Target, a CDI immunity protein domain-containing protein from Eikenella corrodens: MSTQNDTGISLGDDFINGYKVKKCSELDYTEDTIFYFYNSIHSFECKQAVLDSIESILLDKGIGFGGVYCTLISLDDWVEDFKEVIGYEKALSQPVMYFSVGGEIDPEEGIVTLLEARYYAKIALKIYLDLYPEDKNKLDKYFELL

Starting minibinder: MTKAELLRKIGGLTDPNDPAYIEALRELLEALEELGAEAYTSAQLRFIRHSAKQNPENYELFKEIRRR

Backbone model:
């Protein structure tokens, strides 16, 4: 990390440094995409945007910041456009959350169940608290959504 | 406005009730109908779907265009 601006946030200042993930399955790829989603929001937006994203996901909603976004795919949606995305088959039988990171050219993408999306949002919230313990009182409403 | 410019404009607008958002999205859906899905990458089509879904009328229009 050779360059860092006054915001205290850089591309090498990983939101996930307090959370280590070991690749071992197809879920590891979508796990990497979800961490990249949170890291990108933290690095290029702000810490409040991370909390807004956690809240949206815990409410089974989507949120977006340009080419970094997630969206609910319900059973009544036309899902044919997602058939090449890892996890697509889950969308055929249950509502899911689609994650996209990296803009319009070959983004990192993945589909997880809503339960999986909430699981990673819970991890992101715990990492947030570790990074920003001074915000502890602000976080009660988010922990109540878990 | 080009399809790329419309996509960037919608990506920069966060309030789906903003008249500018509504107009840009409608123009984008009209372009999708005219140019066809093959003019777009799959990732762009997924983003257009996301954007349209924030308004039930626009999502119904998106679905109708894609069925053709």
């Amino acid at each position: 990390m050779s360059t860092q601006n006054d915001t205290g946030i850089s591309l090498g200042d990983d939101f996930i440094n307090g959370y280590k993930v070991k690749k071992c399955s197809e879920l590891d790829y979508t796990e990497d995409t979800i961490f990249y989603f949170y890291n990108s929001i933290h690095s290029f937006e702000c810490k409040q945007a991370v909390l807004d994203s956690i809240e949206s996901i815990l409410l089974d909603k989507g949120i977006g910041f340009g080419g970094v976004y997630c969206t609910l795919i319900s059973l009544d949606d036309w899902v044919e456009d997602f058939k090449e995305v890892i996890g697509y088959e889950k969308a055929l039988s249950q509502p899911v959350m689609y994650f996209s990171v990296g803009g319009e050219i070959d983004p990192e993408e993945g589909i997880v169940t809503l339960l999986e999306a909430r699981y990673y949002a819970k991890i992101a919230l715990k990492i947030y608290l570790d990074l920003y313990p001074e915000d502890k009182n602000k976080l009660d409403k988010y922990f109540e959504l878990l | 406005m080009t399809k790329a410019e419309l996509l960037r404009k919608i990506g920069g607008l966060t309030d789906p009730n903003d008249p500018a958002y509504i107009e840009a999205l409608r123009e984008l859906l009209e372009a999708l109908e005219e140019l066809g899905a093959e003019a777009y990458t799959s990732a762009q089509l997924r983003f257009i779907r996301h954007s349209a879904k924030q308004n039930p009328e626009n999502y119904e229009l998106f679905k109708e265009i894609r069925r053709r």

All structures and binding outcomes here are computational estimates, and none has been measured.

## Mutant 1

Changing F to I at position 47 and Y to W at position 59 is predicted to weaken binding. Binder helix 3 loses an aromatic ring and helix 4 gains a larger one. Neither this mutant nor the start docks reliably, so contacts cannot explain the result.

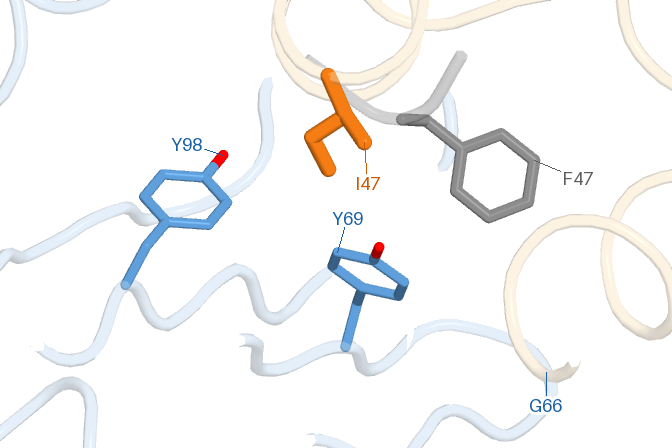
F to I at position 47, with the old side chain gray, the new one orange and target G66, Y69 and Y98 blue. Dashes in these pictures mark polar contacts in a single prediction; a bond that most other predictions lack is treated as absent in the text.

## Mutant 2

R to V at position 46 (helix 3) with K to R at position 63 (helix 4) also weakens predicted binding. The first removes a positive charge and the second conserves one. Placement remains uncertain, and the starting design stays.

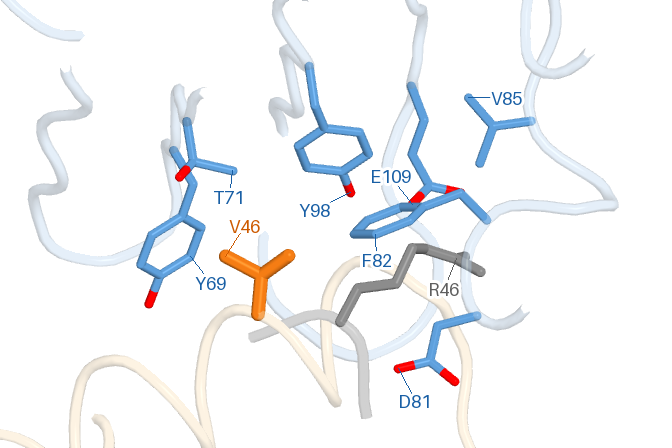
R to V at position 46, with target Y69, D81, Y98 and E109.

## Mutant 3

A to D at position 4 and G to R at position 11, both in helix 1, are predicted to strengthen binding greatly. The binder now docks confidently. Its R11 lies against target G66 and G67, hydrogen-bonds to the G102 backbone and forms a salt bridge with E104. Binder D4 makes no lasting contact, so the arginine probably matters more, though it is not tested alone. Both mutations carry forward.

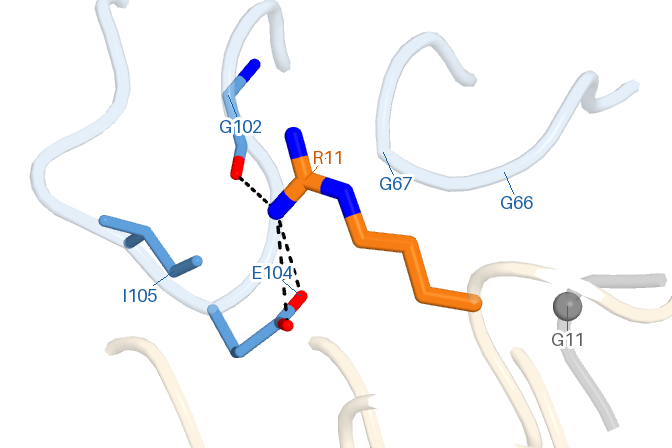
G to R at position 11, with target G66, G67, G102 and E104.

## Mutant 4

With S to V at position 42 and H to A at position 50, predicted binding weakens sharply. In binder helix 3, V42 only grazes the target, as serine does. A50 keeps histidine's contact with target Y69 and adds T71. The cost may lie elsewhere: binder R46 loses its salt bridge to target E84, and binder R11 leaves target G66.

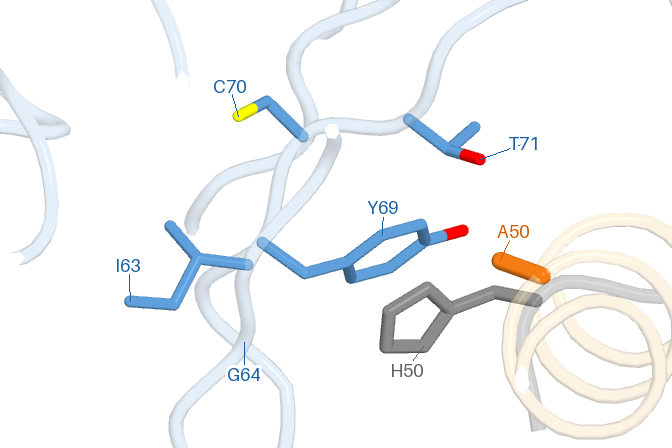
H to A at position 50, with target Y69, C70 and T71.

## Mutant 5

A to N at position 43 plus F to K at position 47 is predicted to weaken binding greatly. Beforehand, these helix 3 residues rest on the target, A43 on its E104 and P107, and F47 on its Y69, G103 and E104. The mutant cannot be placed reliably, suggesting that polar side chains suit this patch poorly.

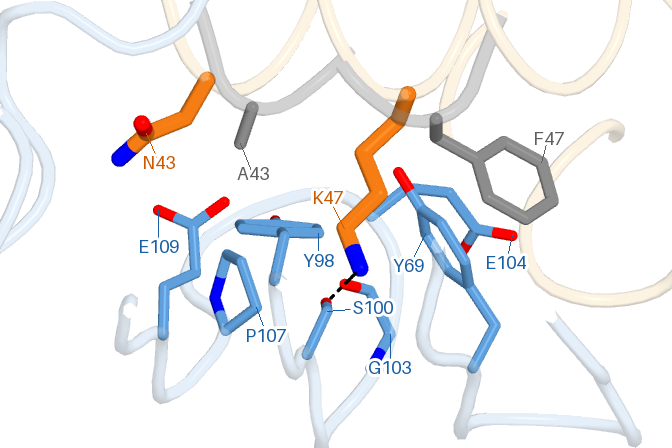
F to K at position 47 and A to N at position 43, with target Y69, E104 and P107.

## Mutant 6

E to A at position 33 and Y to F at position 40 strengthen predicted binding. Binder helix 2 loses a charge and a loop loses a hydroxyl. Neither site steadily touches the target before or after, so contacts leave the gain unexplained. This becomes the best design so far.

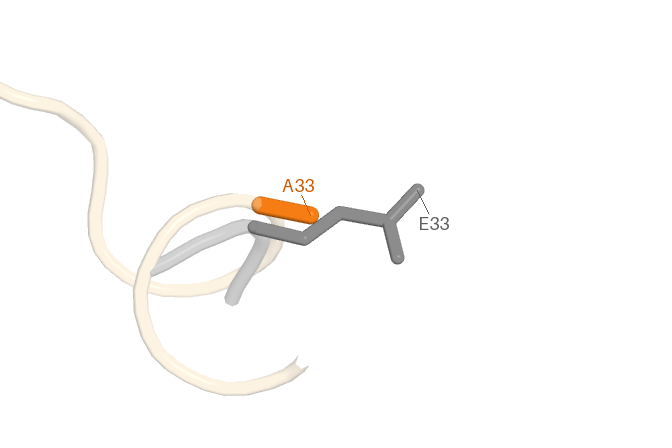
E to A at position 33, with no target residue near enough to draw.

## Mutant 7

L to Q at position 35 with R to Y at position 49 leaves predicted binding about unchanged. Position 35, in helix 2, is off the interface. In helix 3, tyrosine trades arginine's salt bridge to target D77 for a hydrogen bond, retains target L72 and F82, and adds T71. Binder F47 loses target G103. These exchanges may cancel, and neither mutation is kept.

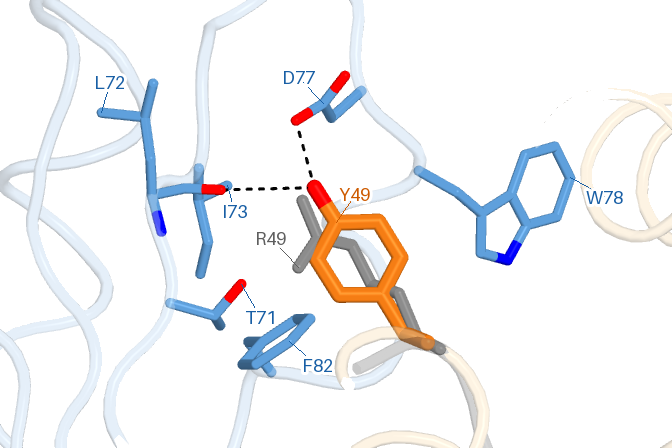
R to Y at position 49, with target T71, L72, D77 and F82.

## Mutant 8

F to N at position 47 and R to H at position 66 are predicted to weaken binding severely, leaving no dependable pose. They remove the ring lying on target Y69 and the helix 4 arginine that covers target W78 and pairs with D81. Either loss could be responsible.

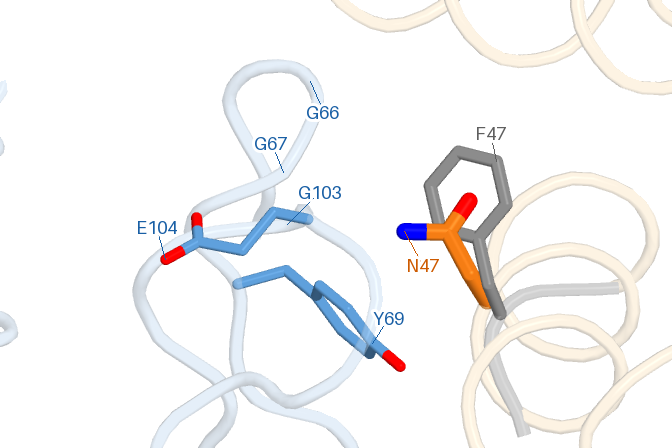
F to N at position 47, with target Y69, G103 and E104.

## Mutant 9

Combining R to E at position 11 with R to Y at position 49 weakens predicted binding. Binder E11 loses the bond to target G102 and puts a negative charge beside E104. Binder Y49 again meets target T71, D77 and F82, while binder F47 loses target G103 and E104. Since mutant 7 tolerates this tyrosine, the charge reversal is the likelier cause.

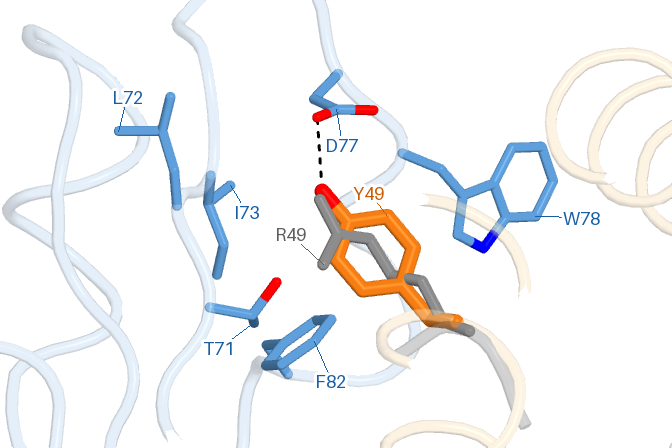
R to Y at position 49, with target T71, D77 and F82.

## Mutant 10

L to E at position 35 and R to D at position 49 are predicted to strengthen binding. Binder E35 remains off the interface, and D49 gives up arginine's bonds to target L72 and D77, keeping only F82. However, binder H50 gains a hydrogen bond to target T71, and binder K53 settles against that threonine. Binder Y59 trades its hydrogen bond to target D77 for packing. The shorter side chain may let its neighbours fit better. Both mutations carry forward.

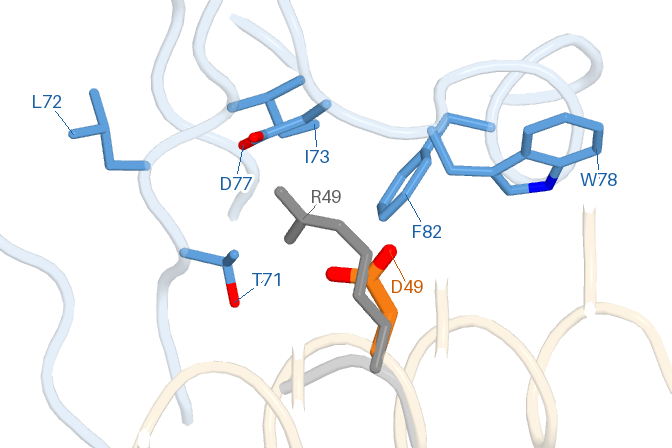
R to D at position 49, with target T71, L72, D77 and F82.

## Mutant 11

R to K at position 8 with R to E at position 46 greatly weakens predicted binding, and docking becomes uncertain. Binder R8, in helix 1, only brushes target E104. Binder R46, by contrast, forms salt bridges with target E84 and E109 and hydrogen-bonds to Y98 and the D81 backbone. This acidic pocket would probably repel glutamate.

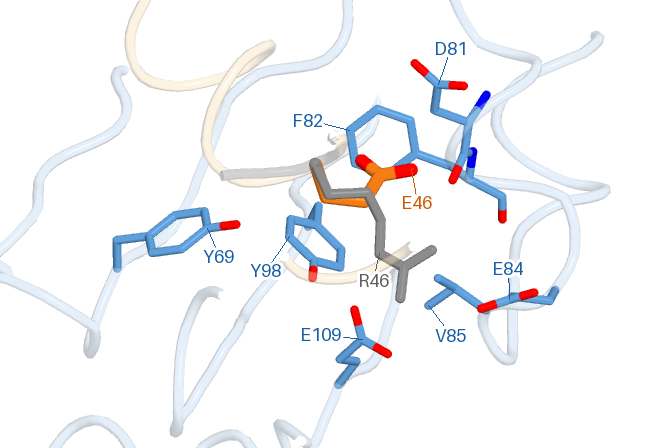
R to E at position 46, overlaid on the earlier pose, with target D81, E84, Y98 and E109.

## Mutant 12

After R to S at position 11 and D to R at position 49, predicted binding is much weaker. Serine is too short to reproduce arginine's bonds to target G102 and E104. Binder R49 regains target L72 and D77, but binder H50 and K53 lose their contacts with target T71. Both sites plausibly contribute.

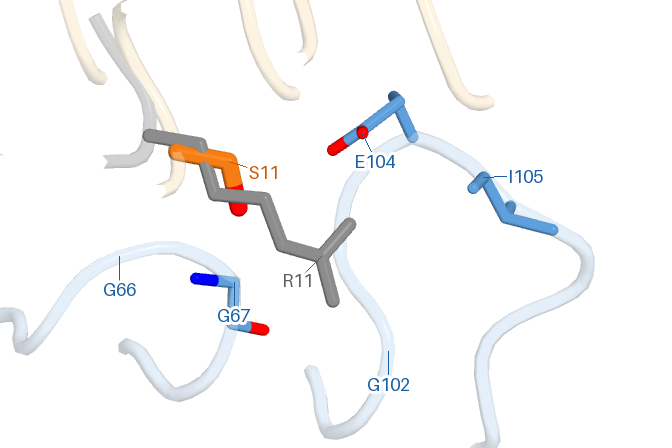
R to S at position 11, with target G66, G67, G102 and E104.

## Mutant 13

R to K at position 46 and K to H at position 53 are predicted to weaken binding greatly, with no reliable docking. Lysine keeps the charge but lacks arginine's broad hydrogen-bonding group. Further along helix 3, the mostly neutral histidine replaces a lysine that pairs with target D77 and bonds to the L72 backbone.

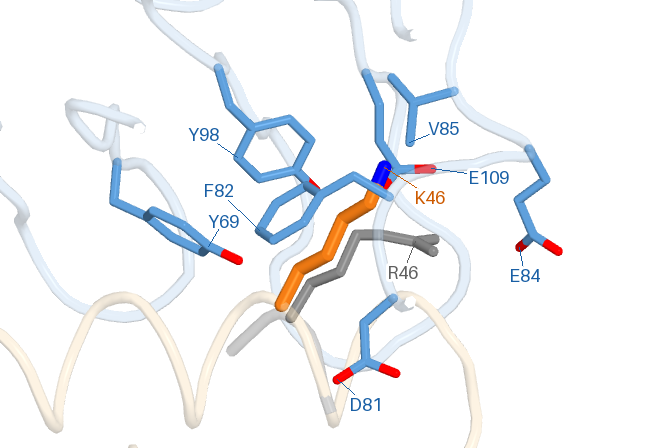
R to K at position 46, overlaid on the earlier pose, with target E84, Y98 and E109.

## Mutant 14

Pairing R to K at position 46 with K to V at position 53 again weakens predicted binding sharply and leaves placement uncertain. Valine cannot form a salt bridge with target D77. Both this mutant and the last alter both sites, so their effects cannot be separated.

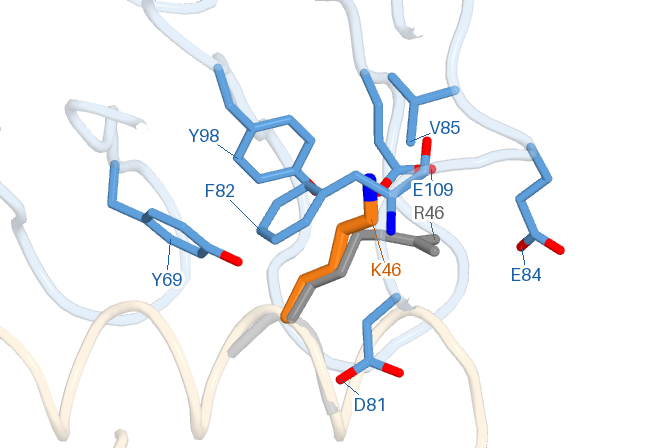
R to K at position 46, overlaid on the earlier pose, with target D81, E84 and E109.

## Mutant 15

R to E at position 11 plus D to R at position 49 is predicted to weaken binding greatly. Binder E11 faces target E104 with a like charge instead of a salt bridge. Binder R49 recovers target L72 and D77, but as in mutant 12, binder H50 and K53 let go of target T71.

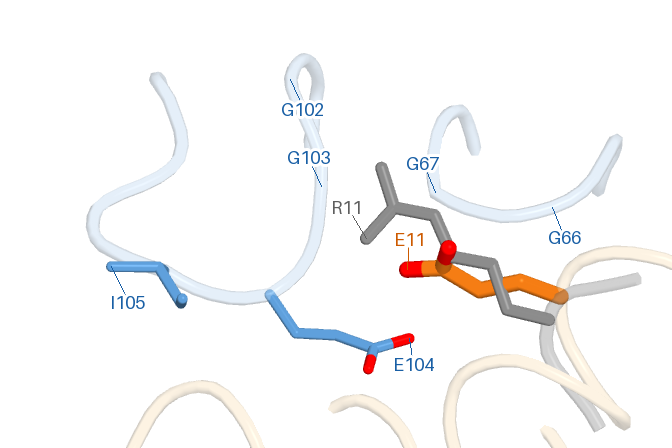
R to E at position 11, with target G66, G102 and E104.

## Mutant 16

L to A at position 45 and Y to F at position 59 weaken predicted binding severely, and no trustworthy pose emerges. Alanine trims a helix 3 side chain resting on target D81. Phenylalanine lacks the hydroxyl that presumably bonds to the target W78 backbone. Either could matter.

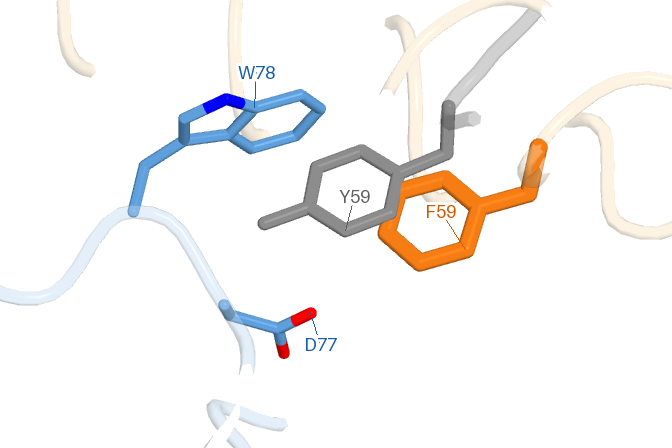
Y to F at position 59, with target D77 and W78.

## Mutant 17

H to V at position 50 with Y to F at position 59 is predicted to weaken binding. Binder V50 touches target Y69, T71 and Y98 but loses the hydrogen bond to T71. Binder F59 loses the bond to target W78 and only skims D77. Binder R11 also releases target G66 and G102. A new bond from binder S51 to target Y69 apparently cannot compensate.

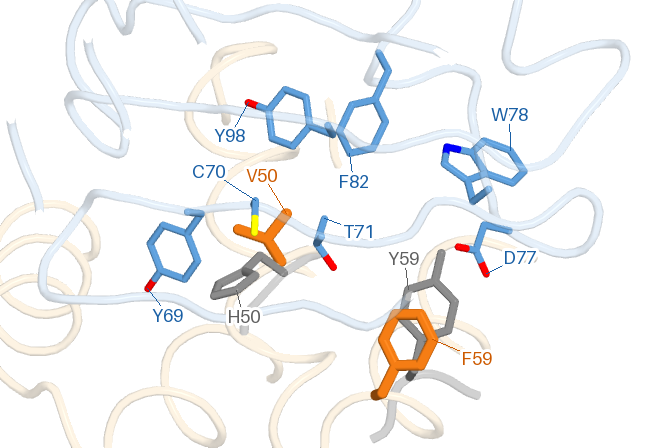
H to V at position 50 and Y to F at position 59, with target Y69, T71, D77 and W78.

## Mutant 18

S to R at position 42 and Q to H at position 44, both in helix 3, greatly weaken predicted binding. Binder R42 reaches target E84 and the E80 backbone, but H44 retains little of glutamine's contact with target E104. Binder R11, A43 and R46 lose links to target G102, E104 and Y69 respectively, suggesting a shift across the interface.

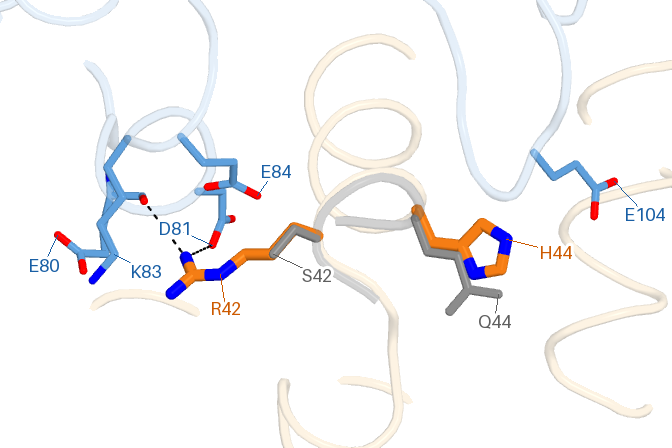
S to R at position 42 and Q to H at position 44, with target E80, E84 and E104.

## Final design

Mutant 10, which includes the mutations from mutants 3 and 6, is the best overall, with much stronger predicted binding than the start: MTKDELLRKIRGLTDPNDPAYIEALRELLEALAEEGAEAFTSAQLRFIDHSAKQNPENYELFKEIRRR

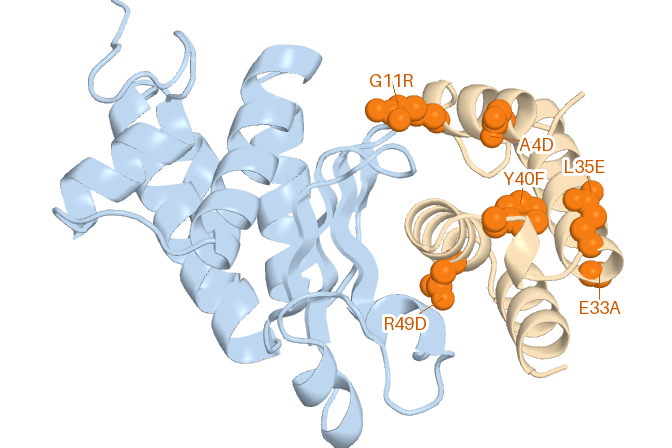
The final complex, with the target pale blue, the binder pale orange and side chains differing from the start as orange spheres.

## What the predictions favor

The predictions favor positive side chains that meet the target's acidic residues while also bonding to its backbone. The main examples are binder R11 beside target G102 and E104, and binder R46 among target D81, E84 and E109. Binder K53 and R66 add salt bridges to target D77 and D81.

Around these, they favor a small residue at binder position 43, an aromatic ring at 47 against target Y69, and hydrogen-bonding side chains at 50 and 59 for target T71 and W78. A short aspartate appears to suit binder position 49.

They disfavor acids at binder positions 11 and 46, polar replacements at 47, and the loss of hydrogen bonds at 50 and 59. Because every mutant changes two positions, each single-site preference remains an inference.